# Reading a mixed surface: a small helical binder against a Spiroplasmavirus-related protein

The target is a Spiroplasmavirus-related protein from Spiroplasma, and the sequence used here may be only one domain of it. The site poses a mixed chemical problem. Leucines and an alanine form a greasy surface, but a lysine, two glutamates, an asparagine-bearing loop and exposed backbone lie close by. A binder has to cover the greasy part without leaving the polar groups unsatisfied. Everything said here about structure and binding was computed; none of it was measured.

Target sequence: MYNNNKPQHRFNKKNEQFINDEKFLLASKQPQLKTVTSKDGQIRDLCEFWVLHNGEEVQCVVWNDLAQKLNAEFNLESFTAITITYKKNFNDFTGKTRYSVRDFAFTN

Starting binder, 83 residues: SLGDDLVAYLRLIAASRISPRAAARRLAGARGMFRFARERGELSAEEAREIVDRLEREARELAGSPYAREIRDFVRALRRDAQ

This is the structural model for those sequences.
């Protein structure tokens, strides 16, 4: 489950390094593909999906080309798990952590 | 922990509407994850045994599930893998 092959060199409560290639069981929720418009007028894709971590469903988000890829490839009939490269983002208002994903591979 | 994740996964499968074949496939994947953790030394024999004990208790709680057979077979397979 945990892949802690490289120690973090700098600790900042809101500026954690990416965690590479950690494997999680996929939750049963379907992904949610969304389109958002940034302040500069750029249209950006966002895909939300969920994994199990410590017995709880944790929301993951992936952006742009990877959002389209994740949404197209997500298939609970074919895959049980996903390997992700991610960082943890804590939301002070909701008290919830979500994972910002920069790379993924579906697996079993 | 892997134990927490596997208990949660059994509950998700028990609450799902997937086919028994899809449930068995998902459980086979979860078994693979358990075996992988053992092979890489991330899970001691004692930890593995404790996880299987937890899952056996959860399987008994889920005996009324439409997937009870698949869950029972999964736990039995993990017991063998833990030895």

The target's Lys23, Leu25, Leu52, His53, Glu57, Thr80 and Ala81 lie in strands, while its Leu26 to Ser28, Asn54, Gly55, Leu76 to Phe79 and Asn108 lie in loops. The starting binder met this surface with two helices. From helix 1, its Asp4 and Asp5 faced the Asn54 loop, and its Tyr9 and Leu12 lay against target leucines. From helix 2, its Arg25 paired with the target's Glu77, its Arg26 met Leu76, and its Met33 covered Lys23 to Leu25. Each variant below changed the best design so far, called the parent.

## 1. Tyrosine 9 to arginine

The first variant made one change in the middle of the binder's helix 1: tyrosine 9 to arginine. It scored far below the parent, which was kept. In the parent, Tyr9 rested against the target's Leu25 and Leu52. With arginine, the model could not place the binder reliably, so there are no new contacts to compare. A likely reason is that a charged side chain is a poor partner for two leucines.

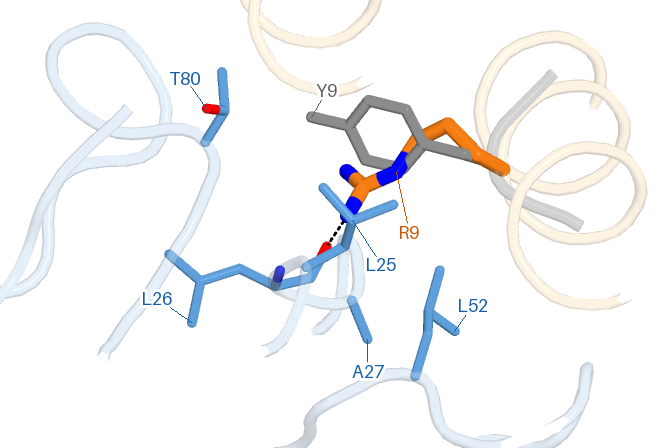
Tyrosine 9 to arginine on the binder, old side chain gray and new one orange, with the target's Leu25, Leu26, Ala27, Leu52 and Thr80 in blue. Only one of the repeated predictions is pictured each time, with dashes for its possible hydrogen bonds; some don't hold up in repeat predictions, and the text doesn't count them.

## 2. Changes at 4, 5, 25 and 30

This variant combined aspartate 4 to glutamate and aspartate 5 to serine on helix 1 with arginine 25 to tyrosine and alanine 30 to methionine on helix 2. By the model it was much less likely to bind, and the parent stayed. Asp4 had touched the target's Asn54. Asp5 had lain against Leu52 and His53, its side chain hydrogen-bonding to the backbone of Asn54 and Gly55. Arg25 had formed a salt bridge with Glu77, and Ala30 had made only slight contact with Leu25 and Thr80. No dependable pose emerged for the variant. Two charged partners were removed at once, which may have hurt, but the four changes cannot be separated.

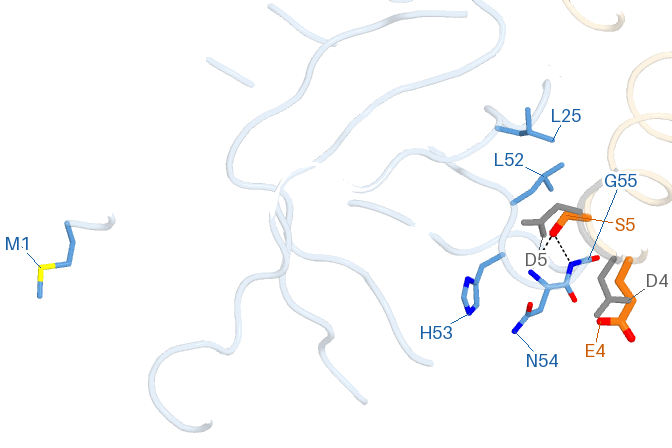
Aspartate 5 to serine and aspartate 4 to glutamate on the binder, near the target's Leu52, His53, Asn54 and Gly55.

## 3. Changes at 9, 12, 22 and 25

Here tyrosine 9 to tryptophan and leucine 12 to valine, on helix 1, came with alanine 22 to glutamate and arginine 25 to glutamate, on helix 2. Predicted affinity was lower than the parent's, so none of the four was kept. In the parent, Leu12 sat against the target's Ala27 and Leu52, Ala22 only grazed Glu77, and Arg25 paired with that same glutamate. The variant's pose was too uncertain to read. Two new glutamates near the target's Glu77 could plausibly repel it, though the result does not single out any one change.

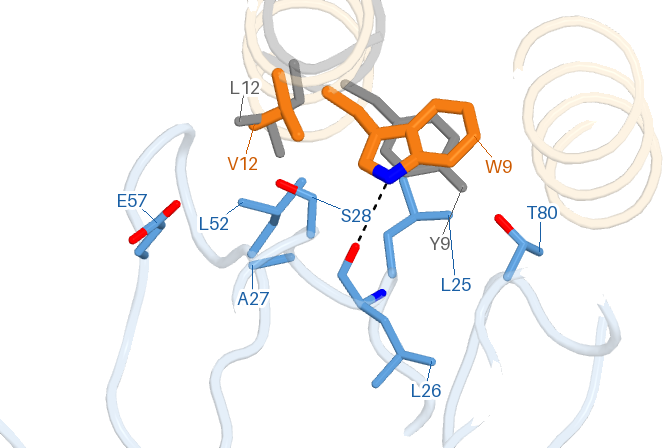
Tyrosine 9 to tryptophan and leucine 12 to valine on the binder, near the target's Leu25, Ala27, Ser28 and Leu52.

## 4. Changes at 25, 29 and 42

Three changes were made together: arginine 25 to phenylalanine and glycine 29 to serine, both on helix 2, and glutamate 42 to serine in a loop away from the target. The variant scored level with the parent, which was retained. Phe25 gave up the salt bridge to the target's Glu77 but lay across Glu77, Ser78, Phe79, Thr80 and Asn108. Ser29 gained a hydrogen bond to Thr80, where Gly29 had made only slight contact. Elsewhere, the binder's Asp5 lost its contact with Leu52, and its Met33 lost Lys23. The new contacts may roughly have paid for the lost ones.

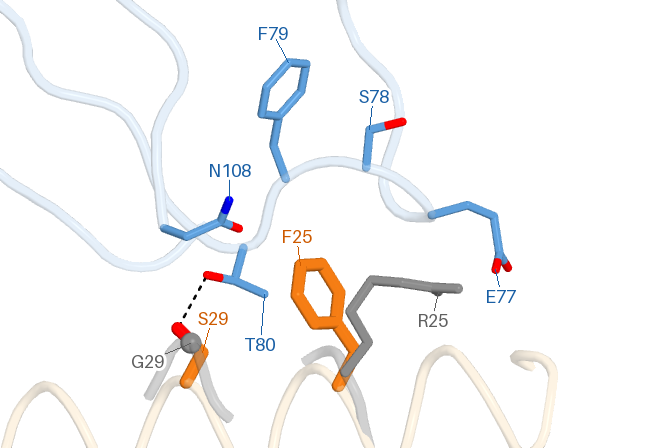
Arginine 25 to phenylalanine and glycine 29 to serine on the binder, near the target's Glu77, Ser78, Phe79, Thr80 and Asn108.

## 5. Phenylalanine 36 to arginine

A single change followed further along helix 2: phenylalanine 36 to arginine. The modelled interface improved, and the variant became the new parent, carrying Arg36. Phe36 had made no lasting contact with the target. The side chain of Arg36 hydrogen-bonded to the backbone of the target's Asn108, although it also came near Lys23, which has the same charge. Since nothing else was changed, the gain belongs to this position; the new polar contact probably outweighed the repulsion.

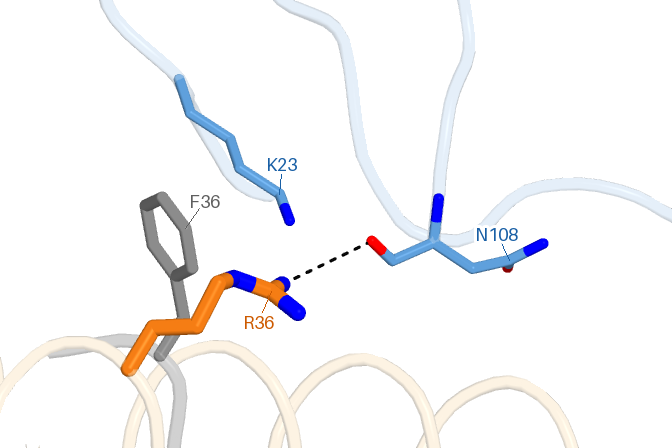
Phenylalanine 36 to arginine on the binder, near the target's Lys23 and Asn108.

## 6. Changes at 4, 9, 29 and 33

Four changes were made to that parent: aspartate 4 to glutamate and tyrosine 9 to phenylalanine on helix 1, and glycine 29 to asparagine and methionine 33 to phenylalanine on helix 2. Together they were predicted to boost binding, and all four were carried forward. Glu4 kept its contact with the target's Asn54. Phe9 made only light contact with Leu26, Leu52 and Thr80, less than Tyr9 had made. Asn29 lay against Thr80 and Asn108 and hydrogen-bonded to Asn108, while Phe33 covered Lys23, Leu25 and Ala81. The binder's Arg26 lost Thr80, and its Arg40 came near the like-charged Lys23. The fuller contacts at 29 and 33 may have helped, but no change can claim the gain alone.

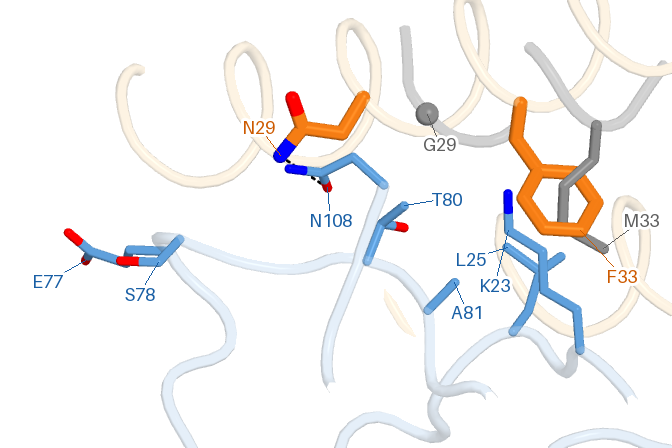
Methionine 33 to phenylalanine and glycine 29 to asparagine on the binder, near the target's Lys23, Leu25, Thr80, Ala81 and Asn108.

## 7. Aspartate 5 to leucine

On helix 1, aspartate 5 to leucine was tested alone. The variant scored far below the parent and was dropped. In the parent, Asp5 lay against the target's Leu52 and His53, and its side chain hydrogen-bonded to the backbone of Asn54 and Gly55. The model offered no trustworthy pose with leucine. Leucine's side chain cannot form hydrogen bonds, so the loop backbone probably lost its partner.

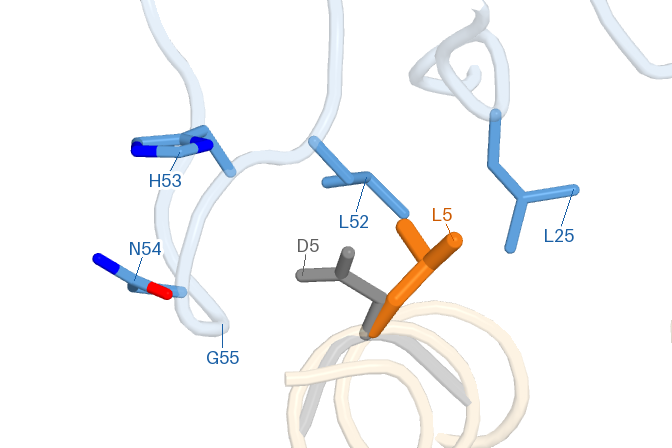
Aspartate 5 to leucine on the binder, the variant laid onto the earlier design's pose, near the target's Leu52, His53, Asn54 and Gly55.

## 8. Tyrosine 67 to histidine

Next came tyrosine 67 to histidine, in a binder loop that does not touch the target. By the model this variant was more likely to bind than its parent, and His67 was carried forward. Neither side chain met the target. Elsewhere the binder's Arg25 gained contact with Glu77, its Leu12 lost Ser28, and its Arg36 was no longer crowded by Lys23. These small shifts do not show how a distant histidine would help.

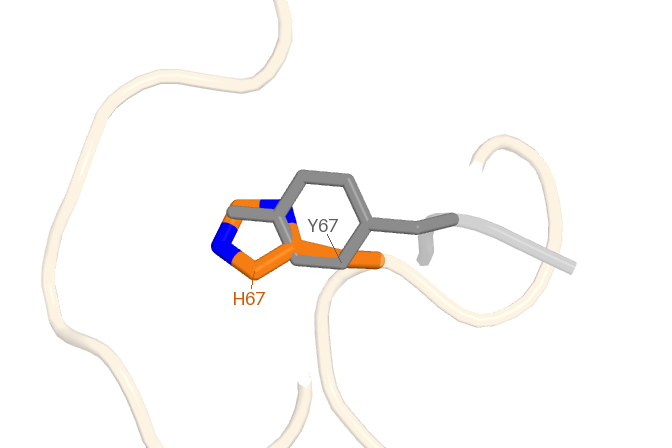
Tyrosine 67 to histidine on the binder, with no target residue close enough to be drawn.

## 9. Alanine 68 to serine

The neighboring position, at the binder's helix 4, changed from alanine 68 to serine. Predicted affinity was essentially unchanged, and the parent was kept. Neither residue had a lasting contact with the target. Swapping one small side chain for another, away from the interface, would be expected to matter little.

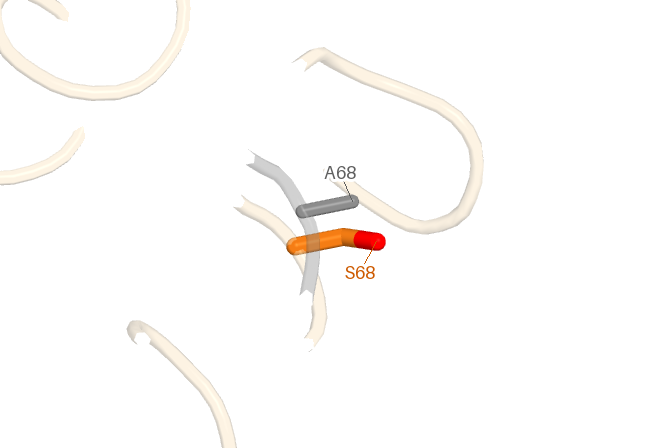
Alanine 68 to serine on the binder, with no target residue close enough to be drawn.

## 10. Changes at 2, 13, 33 and 36

This variant joined leucine 2 to tyrosine and isoleucine 13 to valine on helix 1 with phenylalanine 33 to aspartate and arginine 36 to phenylalanine on helix 2. The modelled interface deteriorated, and the parent stayed. Residues 2 and 13 kept their slight contacts with the target's Leu25 and Ser28. Asp33 formed a salt bridge with Lys23 and still touched Thr80, but gave up Leu25 and Ala81, which Phe33 had covered. Phe36 lost the contact Arg36 had made with Asn108. A small charged residue probably covers this greasy patch poorly, though how much each change cost is unresolved here.

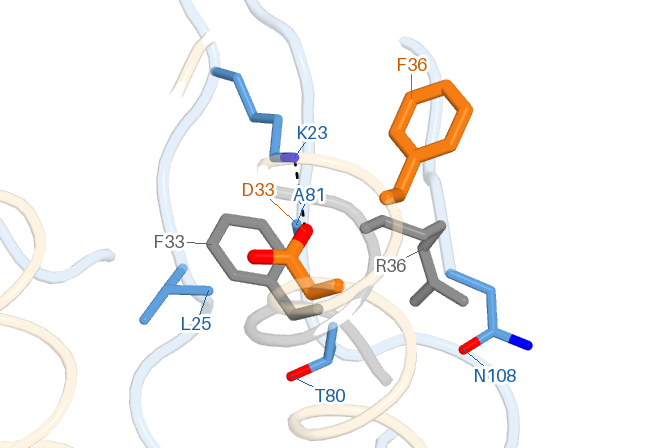
Phenylalanine 33 to aspartate and arginine 36 to phenylalanine on the binder, near the target's Lys23, Leu25, Thr80, Ala81 and Asn108.

## 11. Changes at 3, 4, 13 and 28

Glycine 3 to alanine, glutamate 4 to aspartate and isoleucine 13 to leucine were made on helix 1, together with alanine 28 to arginine on helix 2. The set was predicted to diminish binding, and all four were discarded. Asp4 still met the target's Asn54, Leu13 still grazed Ser28, and residues 3 and 28 touched nothing on the target before or after. The one recorded loss was between the binder's Phe9 and Leu52. That does not clearly account for the result, nor does it show which change was responsible.

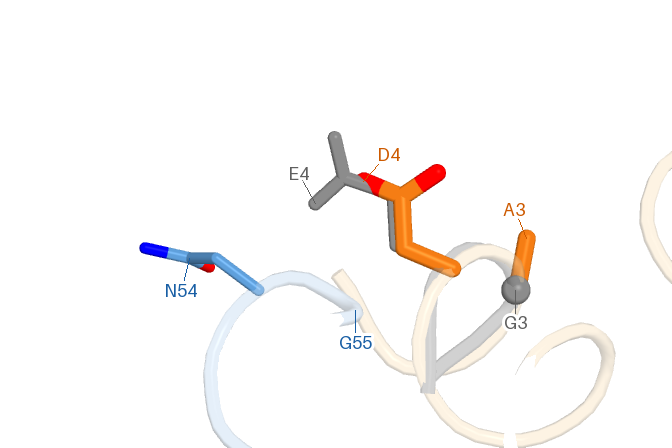
Glutamate 4 to aspartate and glycine 3 to alanine on the binder, near the target's Asn54 and Gly55.

## 12. Serine 1 to aspartate

At the very start of the binder, serine 1 was changed to aspartate. This variant scored below the parent, which was kept. Both residues hydrogen-bonded to the target's Asn54 through their own backbone, so that link survived the change. Elsewhere, the side chain of the binder's Asn29 lost its hydrogen bond to the backbone of Glu77, while its Asp5 gained His53 and its Leu12 exchanged Glu57 for Leu52. With gains and losses so mixed, the contacts do not explain the drop.

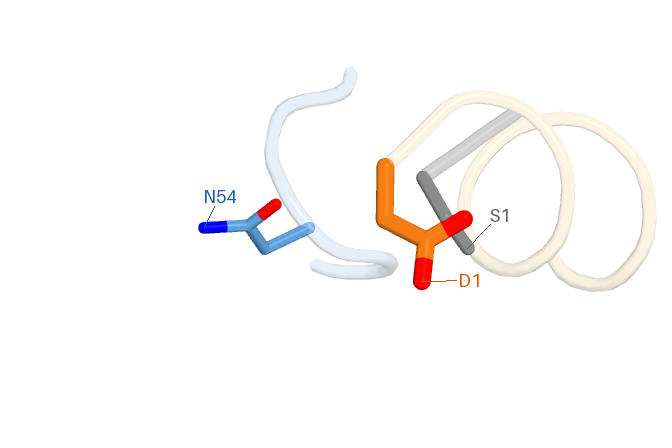
Serine 1 to aspartate on the binder, near the target's Asn54.

## 13. Arginine 36 to phenylalanine

Arginine 36 to phenylalanine was then tried on its own, on helix 2. The variant was less likely to bind, by the model, and Arg36 was retained. Arg36 had lain against the target's Asn108; Phe36 had no lasting contact. The whole pose shifted as well: the binder's Arg25 lost Glu77 and its Leu6 lost Leu25, while its Phe9 gained Leu25. Phenylalanine lacks the charged, polar end that suits the Asn108 region, which probably contributed.

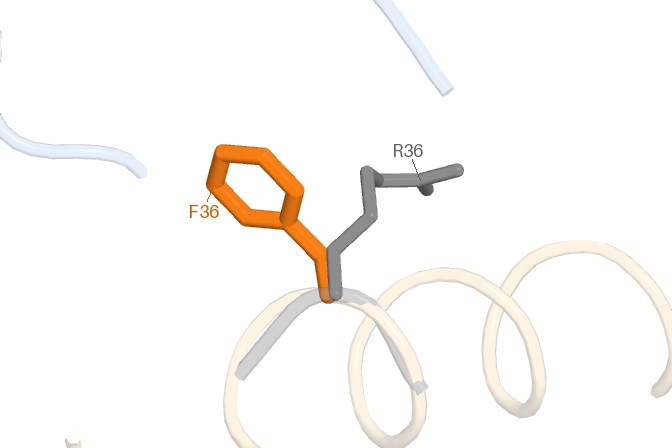
Arginine 36 to phenylalanine on the binder, the old binder laid onto the new pose, with no target residue close enough to be drawn.

## 14. Changes at 9, 70 and 81

Phenylalanine 9 to tryptophan, on helix 1, was combined with glutamate 70 to leucine and aspartate 81 to isoleucine, both on helix 4 and away from the target. Predicted affinity was higher than the parent's, and all three changes were carried forward. Trp9 kept the contact with the target's Leu52 that Phe9 had made. Around it, the binder's Asp5 gained His53, its Leu12 gained Leu52, and its Arg26 gained Glu77. The larger aromatic ring may have helped, but the helix 4 changes arrived with it and the credit cannot be divided.

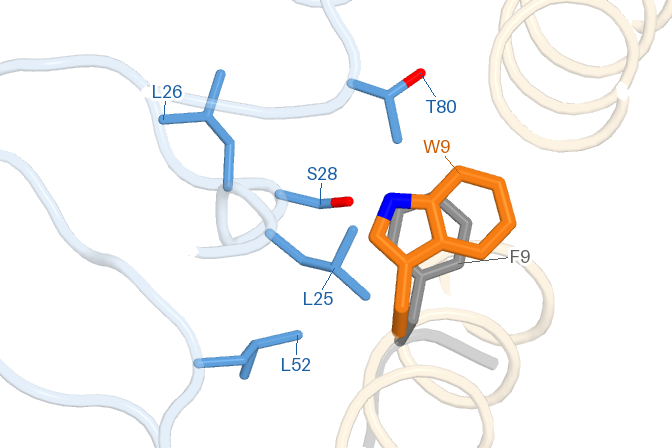
Phenylalanine 9 to tryptophan on the binder, near the target's Leu25, Leu26, Ser28, Leu52 and Thr80.

## 15. Asparagine 29 to tyrosine

On helix 2, asparagine 29 to tyrosine was the only change. It was predicted to weaken binding severely, and the parent was kept. The side chain of Asn29 had hydrogen-bonded to the backbone of the target's Glu77. With tyrosine, no convincing pose was found. The likeliest reason is size: the ring is much bulkier than asparagine.

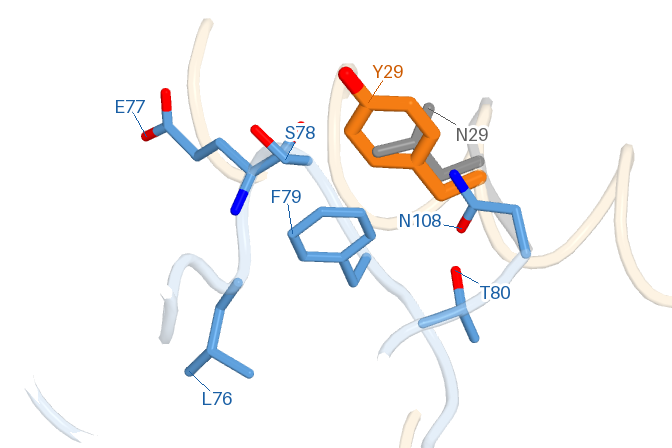
Asparagine 29 to tyrosine on the binder, the variant laid onto the earlier design's pose, near the target's Glu77, Ser78, Thr80 and Asn108.

## 16. Asparagine 29 to serine

The same position was changed from asparagine 29 to serine. This variant came out even with the parent, and Asn29 stayed. Ser29 gave up the side-chain bond to the backbone of the target's Glu77, but lay against Glu77 and hydrogen-bonded to Thr80 and Asn108. The binder's Ser1 lost its bond to Asn54, and its Leu12 lost Leu52. Serine is small and polar like asparagine, which may be why it was tolerated.

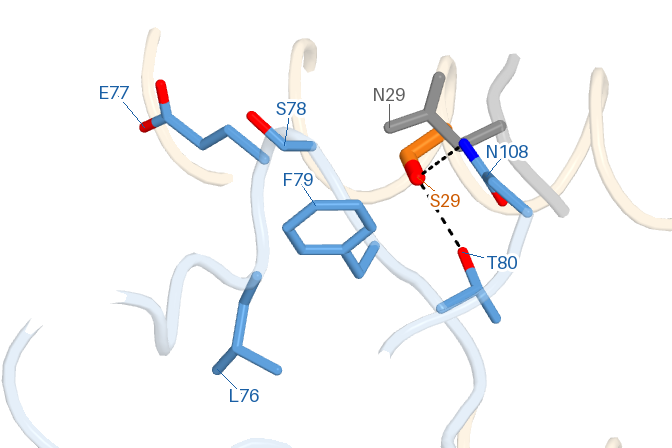
Asparagine 29 to serine on the binder, near the target's Glu77, Ser78, Thr80 and Asn108.

## 17. Phenylalanine 33 to threonine

Also on helix 2, phenylalanine 33 was changed to threonine. The variant scored far below the parent and was rejected. Phe33 had spread over the target's Lys23, Leu25, Thr80, Ala81 and Asn108. The model could not settle on a pose with threonine, which is probably too small to cover the same surface.

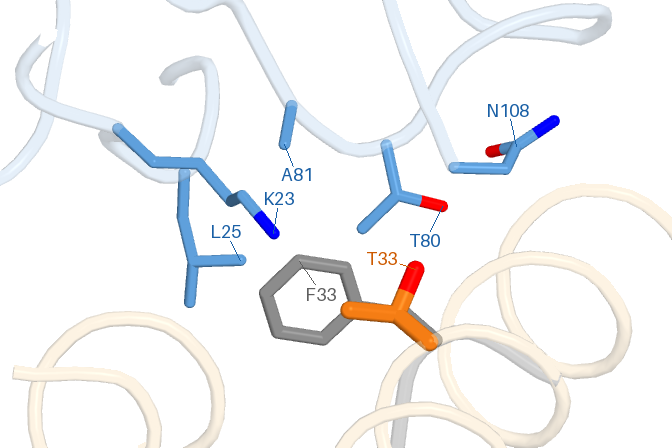
Phenylalanine 33 to threonine on the binder, the variant laid onto the earlier design's pose, near the target's Lys23, Leu25, Thr80, Ala81 and Asn108.

## 18. Arginine 25 to glutamine

Arginine 25 to glutamine, near the start of helix 2, removed a charge. Predicted affinity barely moved, and the parent was kept. The side chain of Arg25 had hydrogen-bonded to the backbone of the target's Glu77 and lain against that residue; Gln25 kept only the second contact. The positive charge itself therefore seems to add little here.

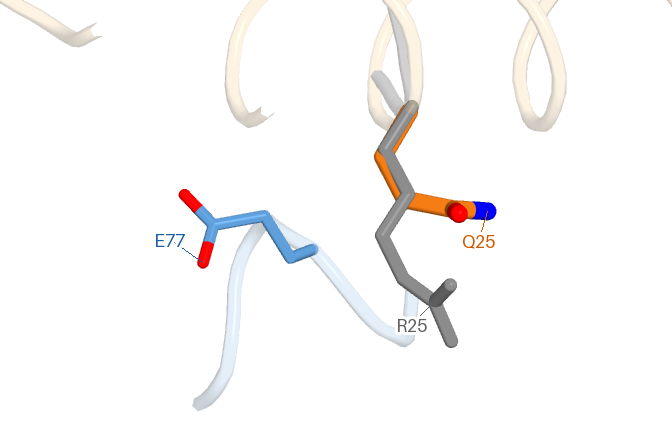
Arginine 25 to glutamine on the binder, near the target's Glu77.

## The best design

The overall best was the variant that brought in Trp9, Leu70 and Ile81. It also carries Glu4, Asn29, Phe33, Arg36 and His67, and by the model it is far more likely to bind than the starting design.

Final binder: SLGEDLVAWLRLIAASRISPRAAARRLANARGFFRRARERGELSAEEAREIVDRLEREARELAGSPHARLIRDFVRALRRIAQ

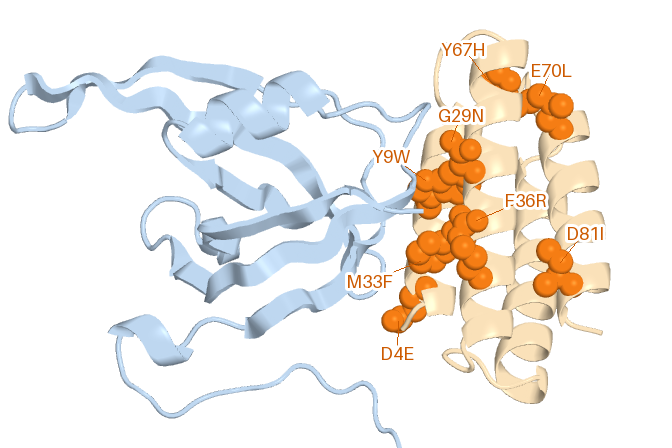
The whole final complex, target pale blue and binder pale orange, with the side chains that differ from the start shown as orange spheres.

## What this target wants from a binder

The predictions favor a binder that treats this site as two surfaces. On helix 1, position 5 calls for aspartate, whose side chain reaches the backbone of the target's Asn54 and Gly55; leucine alone was ruinous there, and serine appeared only in a failed combination. Position 9, facing Leu52, favors an aromatic residue. Arginine alone failed badly, while tryptophan appeared in both a losing and a winning combination, so its edge over phenylalanine is unproven. Position 4 is less clear, because aspartate and glutamate both reached Asn54 and were only ever exchanged alongside other changes.

On helix 2, position 33 wants a large greasy side chain over Lys23, Leu25 and Ala81. Threonine alone failed badly, and aspartate lost ground in company despite its salt bridge. Position 29 wants something small and polar: asparagine and serine scored alike, and tyrosine did not fit. Position 36 favors arginine near Asn108, with phenylalanine worse when tested alone. Position 25 is more forgiving, since glutamine matched arginine, but glutamate facing Glu77 appeared only in a losing set and remains a risk.

The things to avoid are charge against the leucines at position 9, bulk at 29, and loss of the aspartate at 5. Residues far from the target also deserve caution: histidine 67 improved the prediction without touching it, and the contacts do not say why.